Mutating a nanobody against ribonuclease P protein subunit p20

The target, ribonuclease P protein subunit p20 from Anaeramoeba (possibly one domain of it): MNLSNYNFVKRVPVHPKSNKNDIYVCSKNSINSLMKRAIKLFDSGVFQIKIHALGYSINKAIEFALLLQEKYLNNLEVSPTTSSEELFDEYQPIEDGLEPISQTRVNSSIHILITRKKD

The starting nanobody, numbered sequentially along its chain: QVQLVESGGGSVQAGGSLRLSCVASGDTDFTITYGWFRQAPGKEREGVAALSLFFGLTYYADSVKGRFTVSLDNAKNTVYLQMNSLKPEDTALYYCAAGRDFGLNLLNPEEYAYWGQGTQVTVSA

The predicted pose of the binder on its target:
């Protein structure tokens, strides 16, 4: 494909609006900081959190969830879901008369729902 | 709580360059988006550039593509906006913004919870 007549444009993936109970794992986060945030949420009375990760951050998200479960003595219900995220790249024409070109990239994701068990 | 402090604004001739800085402090470990916005007198605040740490992507308004570059120095908790080939229409008060969410439009100011006070950029013909 000849893209010399196009500008590359990244587009934000479509997703549900998130809230404070959604924890998005990226390379910036340490396991310790993720643990502190989850514990703070549970201490504030939050009953359910959801952990999100893409690509190579998936391993960190799984480790985080397992350590959290160990901390709460397995008194957490952990419900993981895997998915594929479509990332949309758009090439906008430099010249009039050309149509935009869209490309879709797929990246693996995990979404881990963690719910406190009632005692 | 996240505090944002912009700097680096000033006056420059058309065709010149400026680099804006935004230092983030406070509870920054979970800030996953940063944005630069601008507001000219009598106009609405508009998104200029944004960076998502979750997707690893940068976003730009059409009017600044190829001229502006957003970046993050994670060690310094500092977001930069490198502005090259400046035009008089780039004259505005520039704001840094930060969010813990990755909404549908990272150039929409409603997606951001934390805002700086702004730094003035003036580009003369």
């Amino acid at each position: 494909m000849n893209l010399s007549n196009y500008n590359f444009v990244k587009r934000v993936p479509v997703h549900p609006k998130s809230n404070k109970n959604d924890i998005y794992v990226c390379s910036k986060n340490s396991i310790n900081s993720l643990m502190k945030r989850a514990i703070k949420l549970f201490d504030s009375g939050v009953f359910q959190i959801k952990i999100h990760a893409l690509g190579y951050s998936i391993n960190k998200a799984i480790e985080f969830a397992l350590l959290l479960q160990e901390k709460y003595l397995n008194n957490l219900e952990v419900s993981p879901t895997t998915s594929s995220e479509e990332l949309f790249d758009e090439y906008q024409p430099i010249e009039d008369g050309l149509e935009p070109i869209s490309q879709t990239r797929v990246n693996s994701s995990i979404h881990i729902l963690i719910t406190r068990k009632k005692d | 709580q996240v505090q944002l402090v912009e700097s680096g604004g000033g006056s420059v001739q058309a065709g010149g360059s400026l680099r804006l800085s935004c230092v983030a402090s406070g509870d920054t470990d979970f800030t996953i988006t940063y944005g630069w916005f601008r507001q000219a007198p009598g106009k609405e605040r508009e998104g200029v550039a944004a960076l998502s740490l979750f997707f690893g992507l940068t976003y730009y308004a059409d009017s600044v593509k190829g001229r502006f570059t957003v970046s993050l120095d994670n060690a310094k908790n500092t977001v930069y906006l490198q502005m090259n080939s400046l035009k008089p229409e780039d004259t505005a008060l520039y704001y840094c913004a930060a969010g813990r969410d990755f909404g549908l439009n990272l150039l929409n100011p409603e997606e951001y919870a934390y805002w700086g006070q702004g730094t003035q950029v003036t580009v003369s013909a």

All structures and binding effects here are model predictions, and none is an experimental finding.

Q: Is my colleague right that the nanobody variant with Phe55 to Tyr in CDR2, plus Asp101 to Gln and Gly103 to Tyr in CDR3, should bind more poorly than the start?

A: No, predicted binding is comparable, and the start remains the running best. The start cannot be placed reliably on the target. Here Tyr55 meets target Pro13, Leu54 and Leu87, Gln101 meets target Asn19, and Tyr103 meets target Lys17, yet these contacts bring no clear gain.

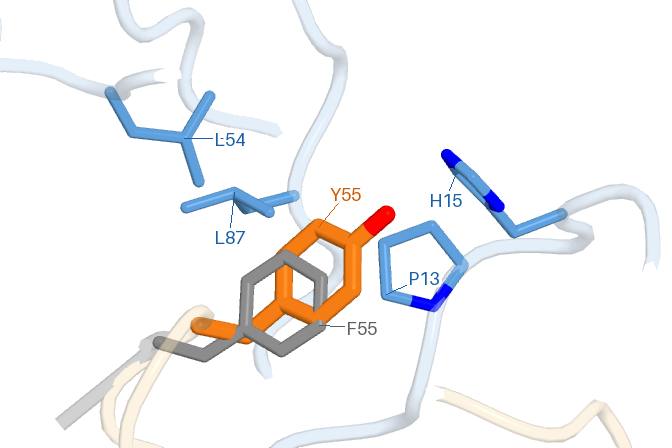
Phe55 to Tyr by target Pro13, His15, Leu54 and Leu87, with the old side chain gray, the new one orange and the target blue. Only one of the repeated predictions is pictured each time, with dashes for its possible hydrogen bonds; only those that persist from model to model count as bonds in the text.

Q: Stronger or weaker with Phe30 to Asp in CDR1, plus Phe102 to Leu and Leu106 to His in CDR3?

A: Weaker, by prediction. Neither design settles into a dependable position, so contacts cannot tell us why.

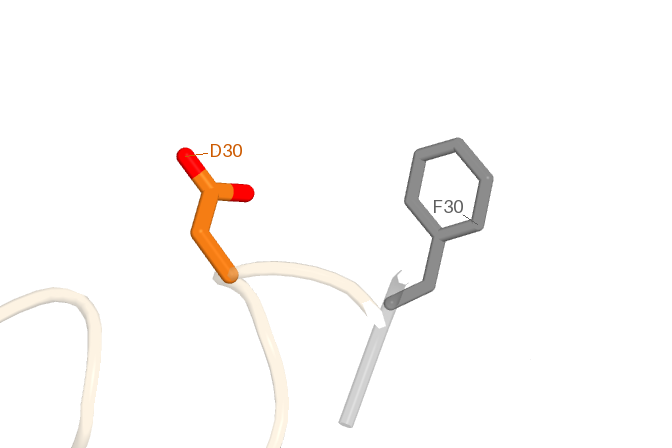
Phe30 to Asp in an overlay, with no target residue near enough to draw.

Q: Verdict on Leu53 to Phe in CDR2 with Leu104 to Lys in CDR3?

A: Predicted to be detrimental. The placement again stays uncertain, leaving no contacts to compare.

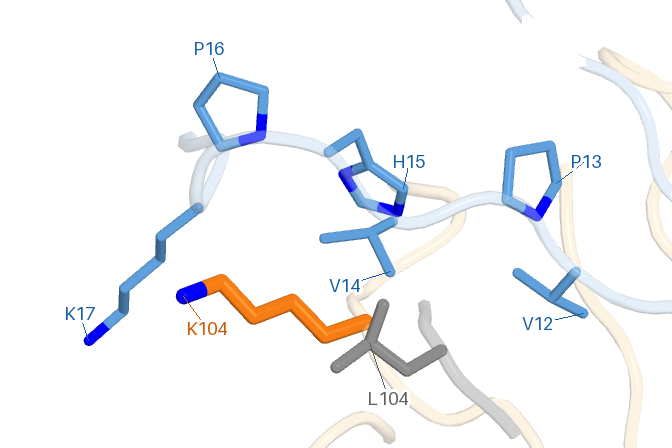
Leu104 to Lys beside target Val12 through Lys17.

Q: Is it true that Phe102 to Leu with Leu104 to Gln should weaken binding?

A: No, predicted binding is far stronger, and this becomes the running best. The nanobody now has a defined position, with Leu102 against target His15 and Tyr24, and Gln104 hydrogen-bonded to that histidine. A nonpolar side chain and an amide plausibly suit a ring that offers both a flat face and polar nitrogens. Leu102 also appeared in an unsuccessful variant, so its company seems to matter.

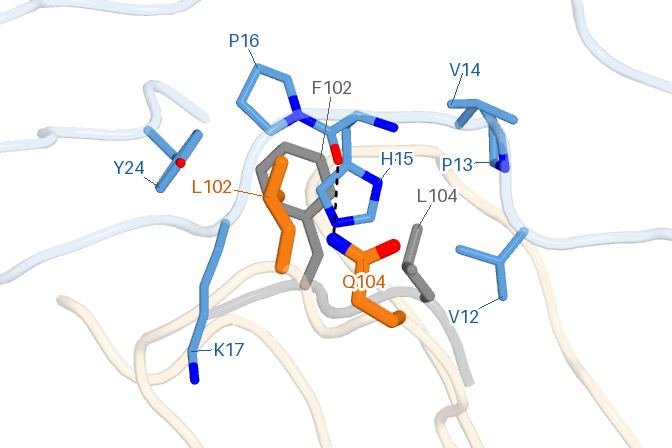
Phe102 to Leu and Leu104 to Gln around target His15 and Tyr24.

Q: Pick the word for Phe54 to Ile and Gly56 to Trp in CDR2, with Leu106 to Ala: stronger or weaker?

A: Much weaker in the model, which can no longer place the nanobody. Phe54 had covered target Tyr24, Cys26, His52, Ala53 and Leu54, Leu106 had met target Val12, and Gly56 had no lasting partner. Shrinking two hydrophobic contacts may be the cost, though the bulky tryptophan could contribute.

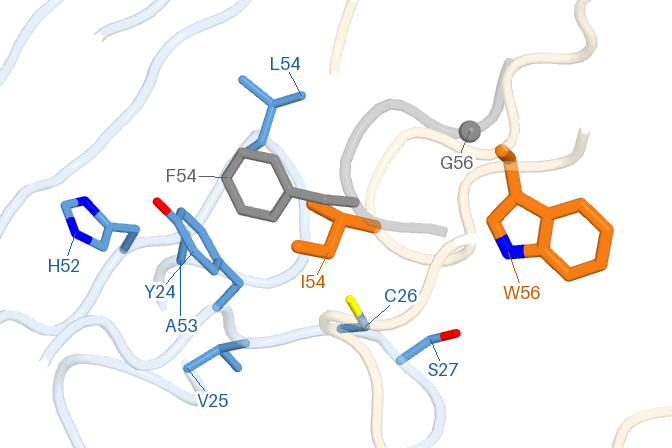
Phe54 to Ile and Gly56 to Trp, overlaid near target Tyr24, Cys26, His52 and Leu54.

Q: Your verdict on Phe30 to Asp and Ile32 to Leu in CDR1, with Arg100 to Asp in CDR3?

A: Strongly detrimental by prediction, and the defined position is lost. Phe30 had rested against target Ser33, Leu34 and Arg37, and Ile32 against target Tyr24 and Cys26. Reversing the charge of Arg100 might relieve repulsion from target Arg37, but any benefit appears outweighed, perhaps by losing the Phe30 ring.

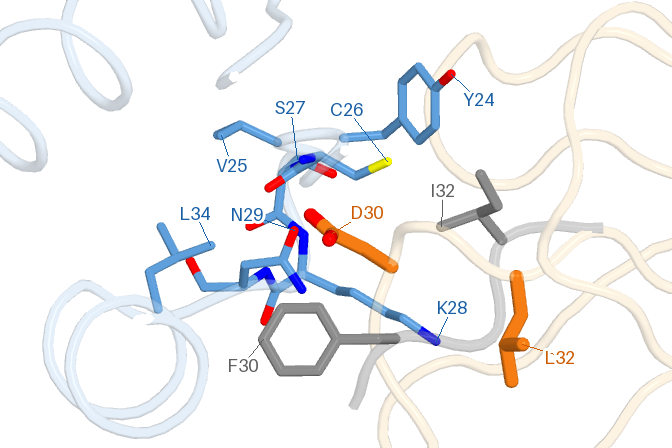
Phe30 to Asp and Ile32 to Leu, overlaid near target Tyr24, Cys26 and Leu34.

Q: My colleague expects Asp29 to Thr in CDR1 to bind more poorly than the running best. Do you agree?

A: Yes, predicted binding is far poorer, with no reliable placement. Asp29 had touched target Ser33 and hydrogen-bonded through its backbone to target Asn29. Threonine branches close to the backbone and may disturb the loop shape that this bond needs.

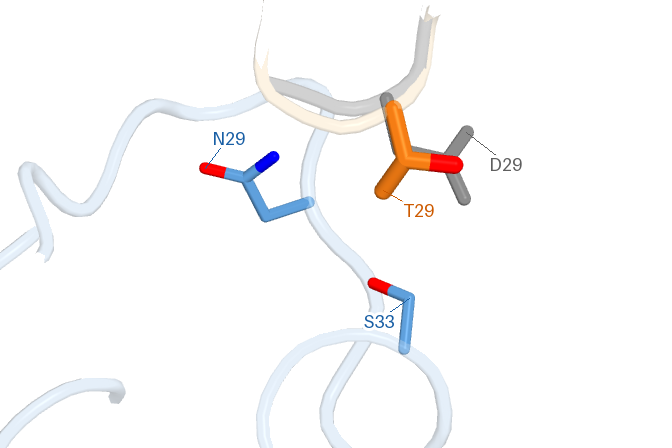
Asp29 to Thr next to target Asn29 and Ser33.

Q: Stronger or weaker with Asp29 to Gln and Phe55 to Leu?

A: Predicted to be weaker. Gln29 keeps the backbone bond and adds hydrogen bonds to target Ser30 and Ser33. But Phe55 had lain against target Pro13, His15 and Leu54, and Leu55 only grazes that area. Phe54 also loses target Cys26, and Gln104 its bond to target His15. Extra hydrogen bonds apparently do not repay these losses.

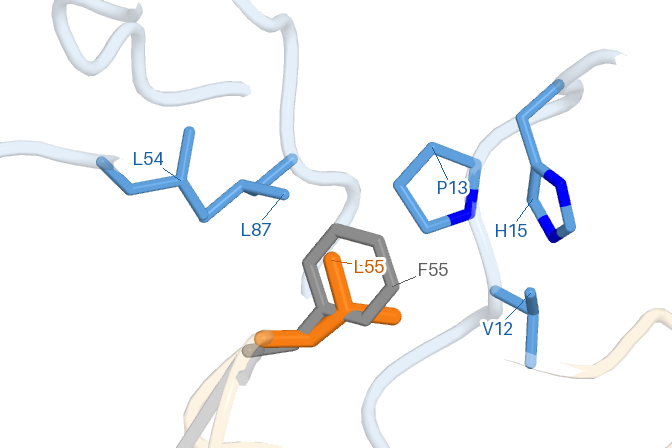
Phe55 to Leu among target Val12, Pro13, His15, Leu54 and Leu87.

Q: How would you judge Ile32 to Ser, Phe54 to Tyr and Leu102 to Asp?

A: Detrimental, the model says. Tyr54 keeps its predecessor's partners except target Cys26, which Ser32 only brushes. Asp102 leaves target His15 and Tyr24, both CDR3 hydrogen bonds to that histidine disappear, and framework Asn74 loses target Lys28. Small polar groups probably cover the ring of target Tyr24 poorly.

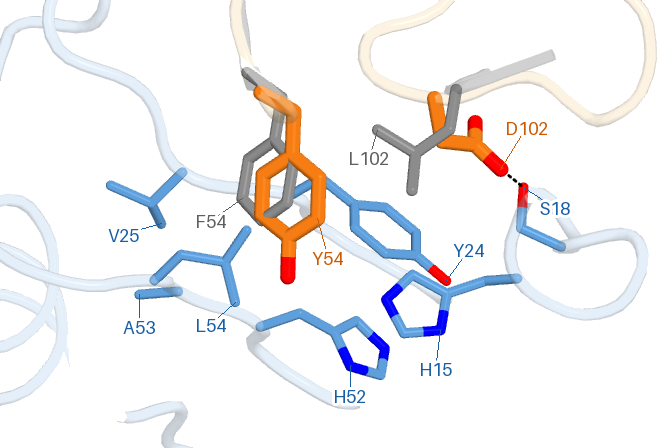
Phe54 to Tyr and Leu102 to Asp near target His15, Tyr24, His52 and Leu54.

Q: Would my colleague be right to expect poorer binding from Phe54 to Met alone?

A: Yes, that is the prediction. Met54 reaches the same patch except for target Cys26. Asp29 gains a hydrogen bond to target Ser33, but Asn74 loses target Lys28 and Leu106 loses target Val12. A rigid phenyl ring may seat the nanobody better than a flexible chain does.

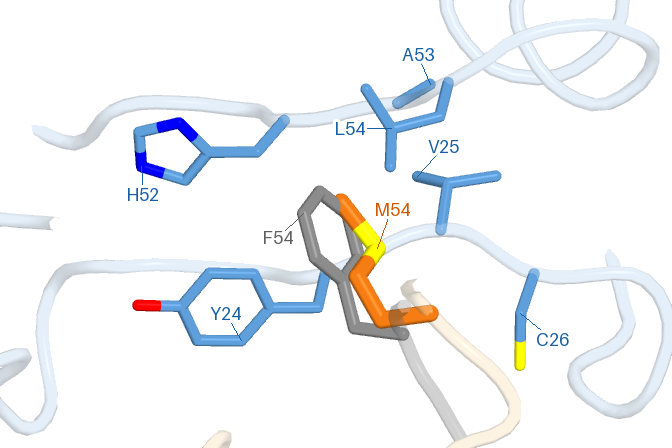
Phe54 to Met against target Tyr24, Cys26, His52, Ala53 and Leu54.

Q: Which word fits Leu57 to Pro in CDR2, with Asp101 to Glu and Gln104 to Val: stronger or weaker?

A: Weaker, as computed. Position 57 trades target Pro13 for Lys10. Where Asp101 had skimmed target Ser18, Glu101 reaches target Asn19 and bonds to the backbone of target Lys20. Valine's side chain cannot hydrogen-bond to target His15 as Gln104 did, which may be part of the cost.

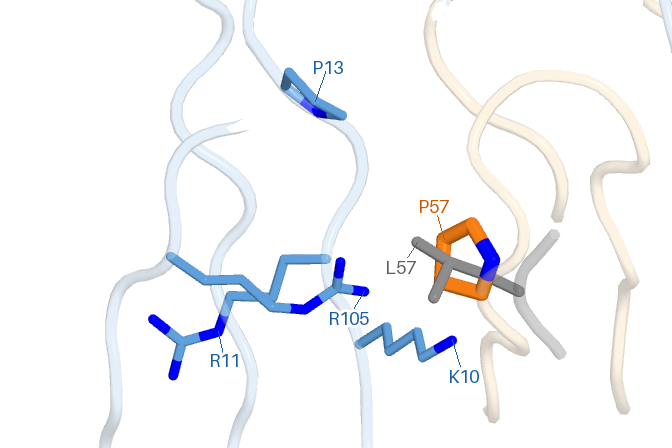
Leu57 to Pro near target Lys10, Arg11, Pro13 and Arg105.

Q: Verdict on Phe54 to Met, Asp101 to His and Gln104 to Ile?

A: Highly detrimental in the prediction, with no dependable placement. Met54 was unfavorable alone. Removing the Gln104 bond to target His15 may compound that, though a role for His101, replacing a marginal contact, cannot be excluded.

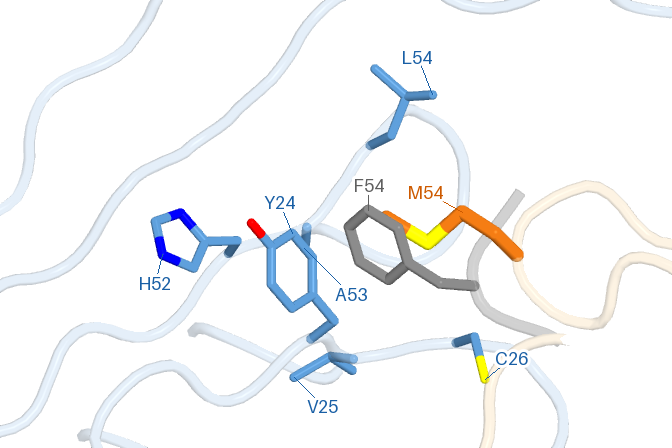
Phe54 to Met by target Tyr24, Cys26, His52 and Leu54.

Q: Should Asp29 to Ala, Ile32 to Thr and Leu102 to Val weaken binding, as my colleague thinks?

A: Yes, the model agrees. Val102 still meets target His15 and Tyr24, and Ala29 keeps its backbone bond, though it loses target Ser33. Thr32 only skims target Tyr24 and Cys26, and Thr31 loses its backbone bond to target Lys28. A looser CDR1 is a plausible cause.

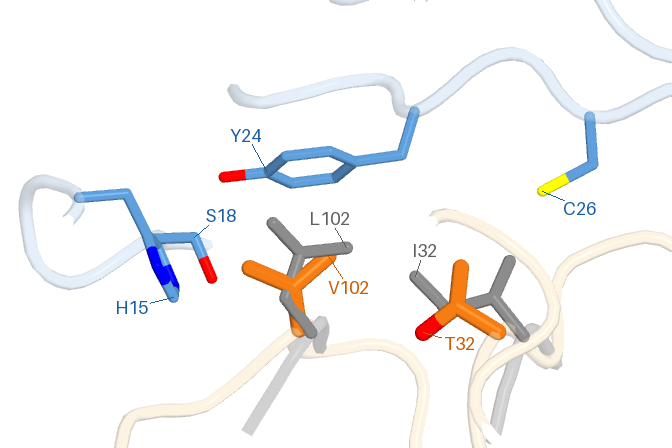
Leu102 to Val and Ile32 to Thr near target His15, Tyr24 and Cys26.

Q: Stronger or weaker with Thr28 to Tyr in CDR1?

A: Stronger, by prediction, so Tyr28 joins the running best. Both residues make the same backbone hydrogen bond to target Lys28, and the contacts leave the gain unexplained.

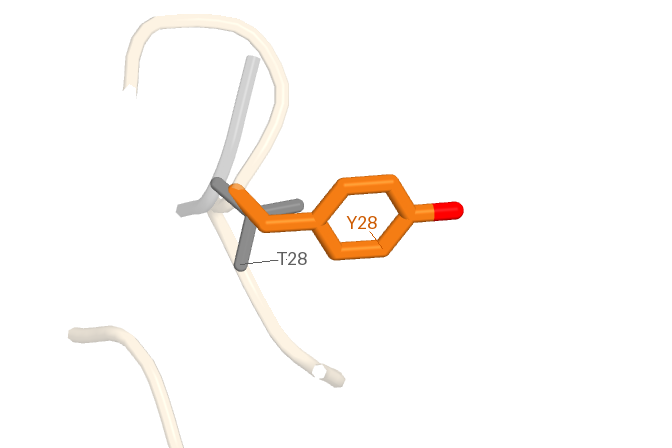
Thr28 to Tyr, with no target residue close enough to be shown.

Q: What is the verdict on Phe54 to Lys with Leu57 to Tyr?

A: Predicted to be very detrimental, and the placement becomes unreliable. Leu57 had been touching target Lys10 and Pro13. Tyrosine there is not tested alone, but putting a charge into the largely nonpolar patch under Phe54 is probably costly.

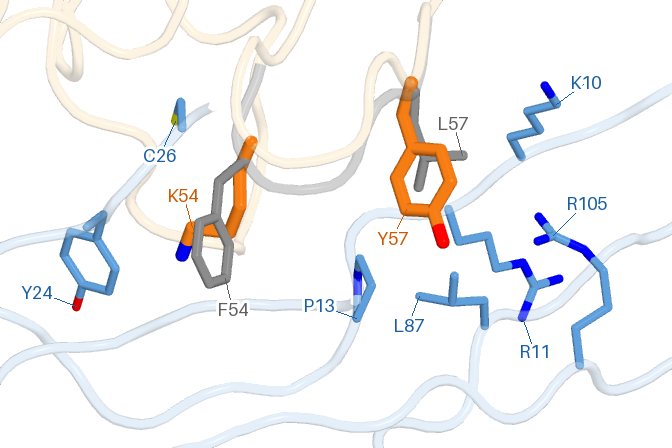
Phe54 to Lys and Leu57 to Tyr, overlaid near target Lys10, Pro13, Tyr24 and Cys26.

Q: My colleague predicts poorer binding for Phe30 to Lys, Leu57 to Ser and Leu102 to Met. What is your opinion?

A: The model sides with your colleague by a wide margin and finds no trustworthy position. All three original residues had touched the target. Lys30 is a suspect, since it replaces a ring lying against target Asn29, Ser33, Leu34 and Arg37 with a positive charge that the arginine could repel.

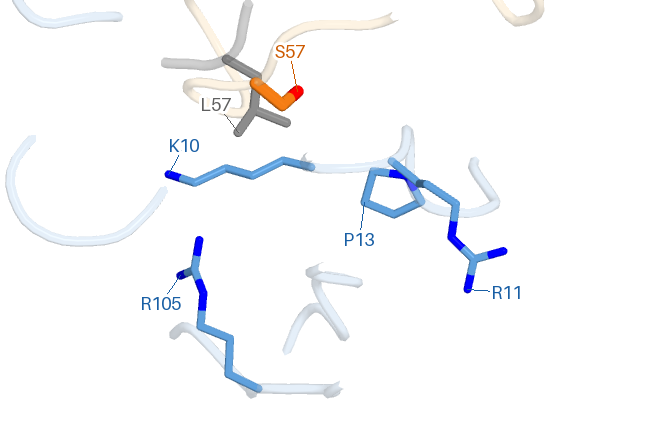
Leu57 to Ser near target Lys10, Arg11, Pro13 and Arg105.

Q: And Leu57 to Ser by itself: stronger or weaker?

A: Neither; predicted binding is about equal, and the running best keeps Leu57. Ser57 retains target Lys10 but loses Pro13, while Gln104 settles against target His15. The previous variant's decline therefore more likely involves position 30, position 102 or the combination.

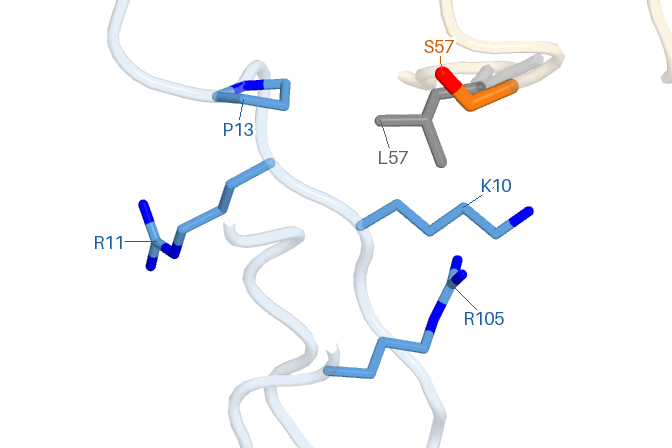
Leu57 to Ser alone, beside target Lys10 and Pro13.

Q: Verdict on Ile32 to Leu, Phe55 to Tyr and Gly56 to Asp?

A: Predicted to be beneficial, and all three are carried forward. Leu32 keeps target Tyr24 but not Cys26, Tyr55 preserves the contacts with target Pro13 and Leu54, and nanobody Tyr34 loses a hydrogen bond to target Lys28. Asp56 just reaches target Arg105, where glycine had no steady partner. Charge attraction may help, but the contact is faint and no single mutation can take the credit.

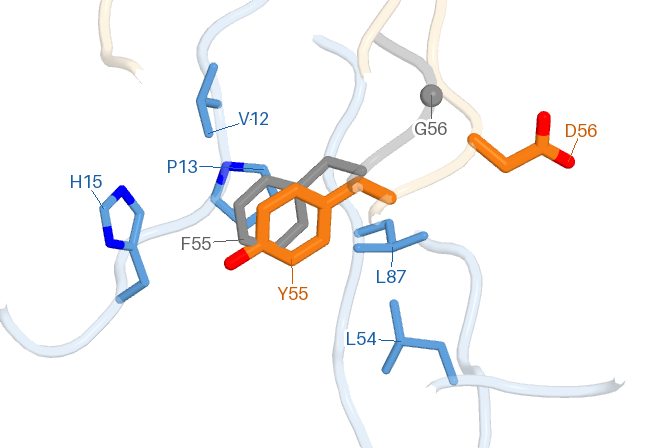
Phe55 to Tyr and Gly56 to Asp near target Pro13, His15, Leu54 and Leu87.

That variant is the best overall, combining Thr28 to Tyr, Ile32 to Leu, Phe55 to Tyr, Gly56 to Asp, Phe102 to Leu and Leu104 to Gln. It is predicted to bind far better than the start, with moderate confidence in its interface.

Its sequence: QVQLVESGGGSVQAGGSLRLSCVASGDYDFTLTYGWFRQAPGKEREGVAALSLFYDLTYYADSVKGRFTVSLDNAKNTVYLQMNSLKPEDTALYYCAAGRDLGQNLLNPEEYAYWGQGTQVTVSA

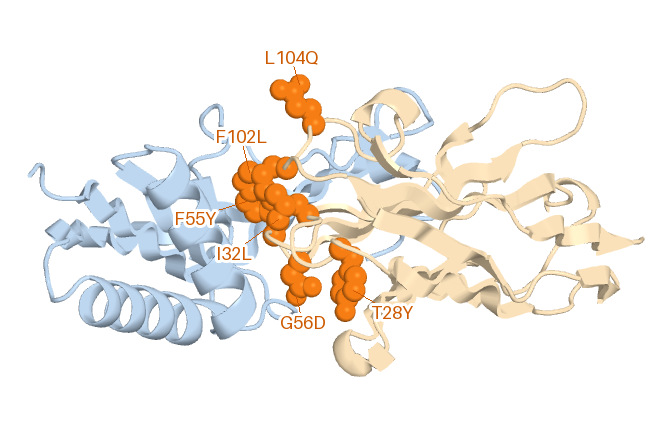
The final complex, target pale blue and nanobody pale orange, with side chains that differ from the start as orange spheres.

So what does this target want? In CDR2, the predictions favor phenylalanine at 54, over target Tyr24, His52, Ala53 and Leu54, and an aromatic ring at 55, against target Pro13 and Leu54. Position 56 accommodates aspartate, and 57 tolerates serine.

In CDR1, they favor backbone hydrogen bonds from positions 28, 29 and 31 to target Lys28 and Asn29, with tyrosine at 28 and aspartate at 29. They also favor phenylalanine at 30, by target Ser33 and Arg37, and leucine or isoleucine at 32, on target Tyr24.

In CDR3, they favor Leu102 against target His15 and Tyr24, the Gly103 backbone bonded to that histidine, and Leu106 on target Val12. Gln104 belongs to the favored combination, although its own hydrogen bond is absent from the final model.

The predictions argue against threonine at 29 and against replacing Phe54. Less certainly, since these mutations came in groups, they discourage charges at 30 or 102 and small polar residues at 32.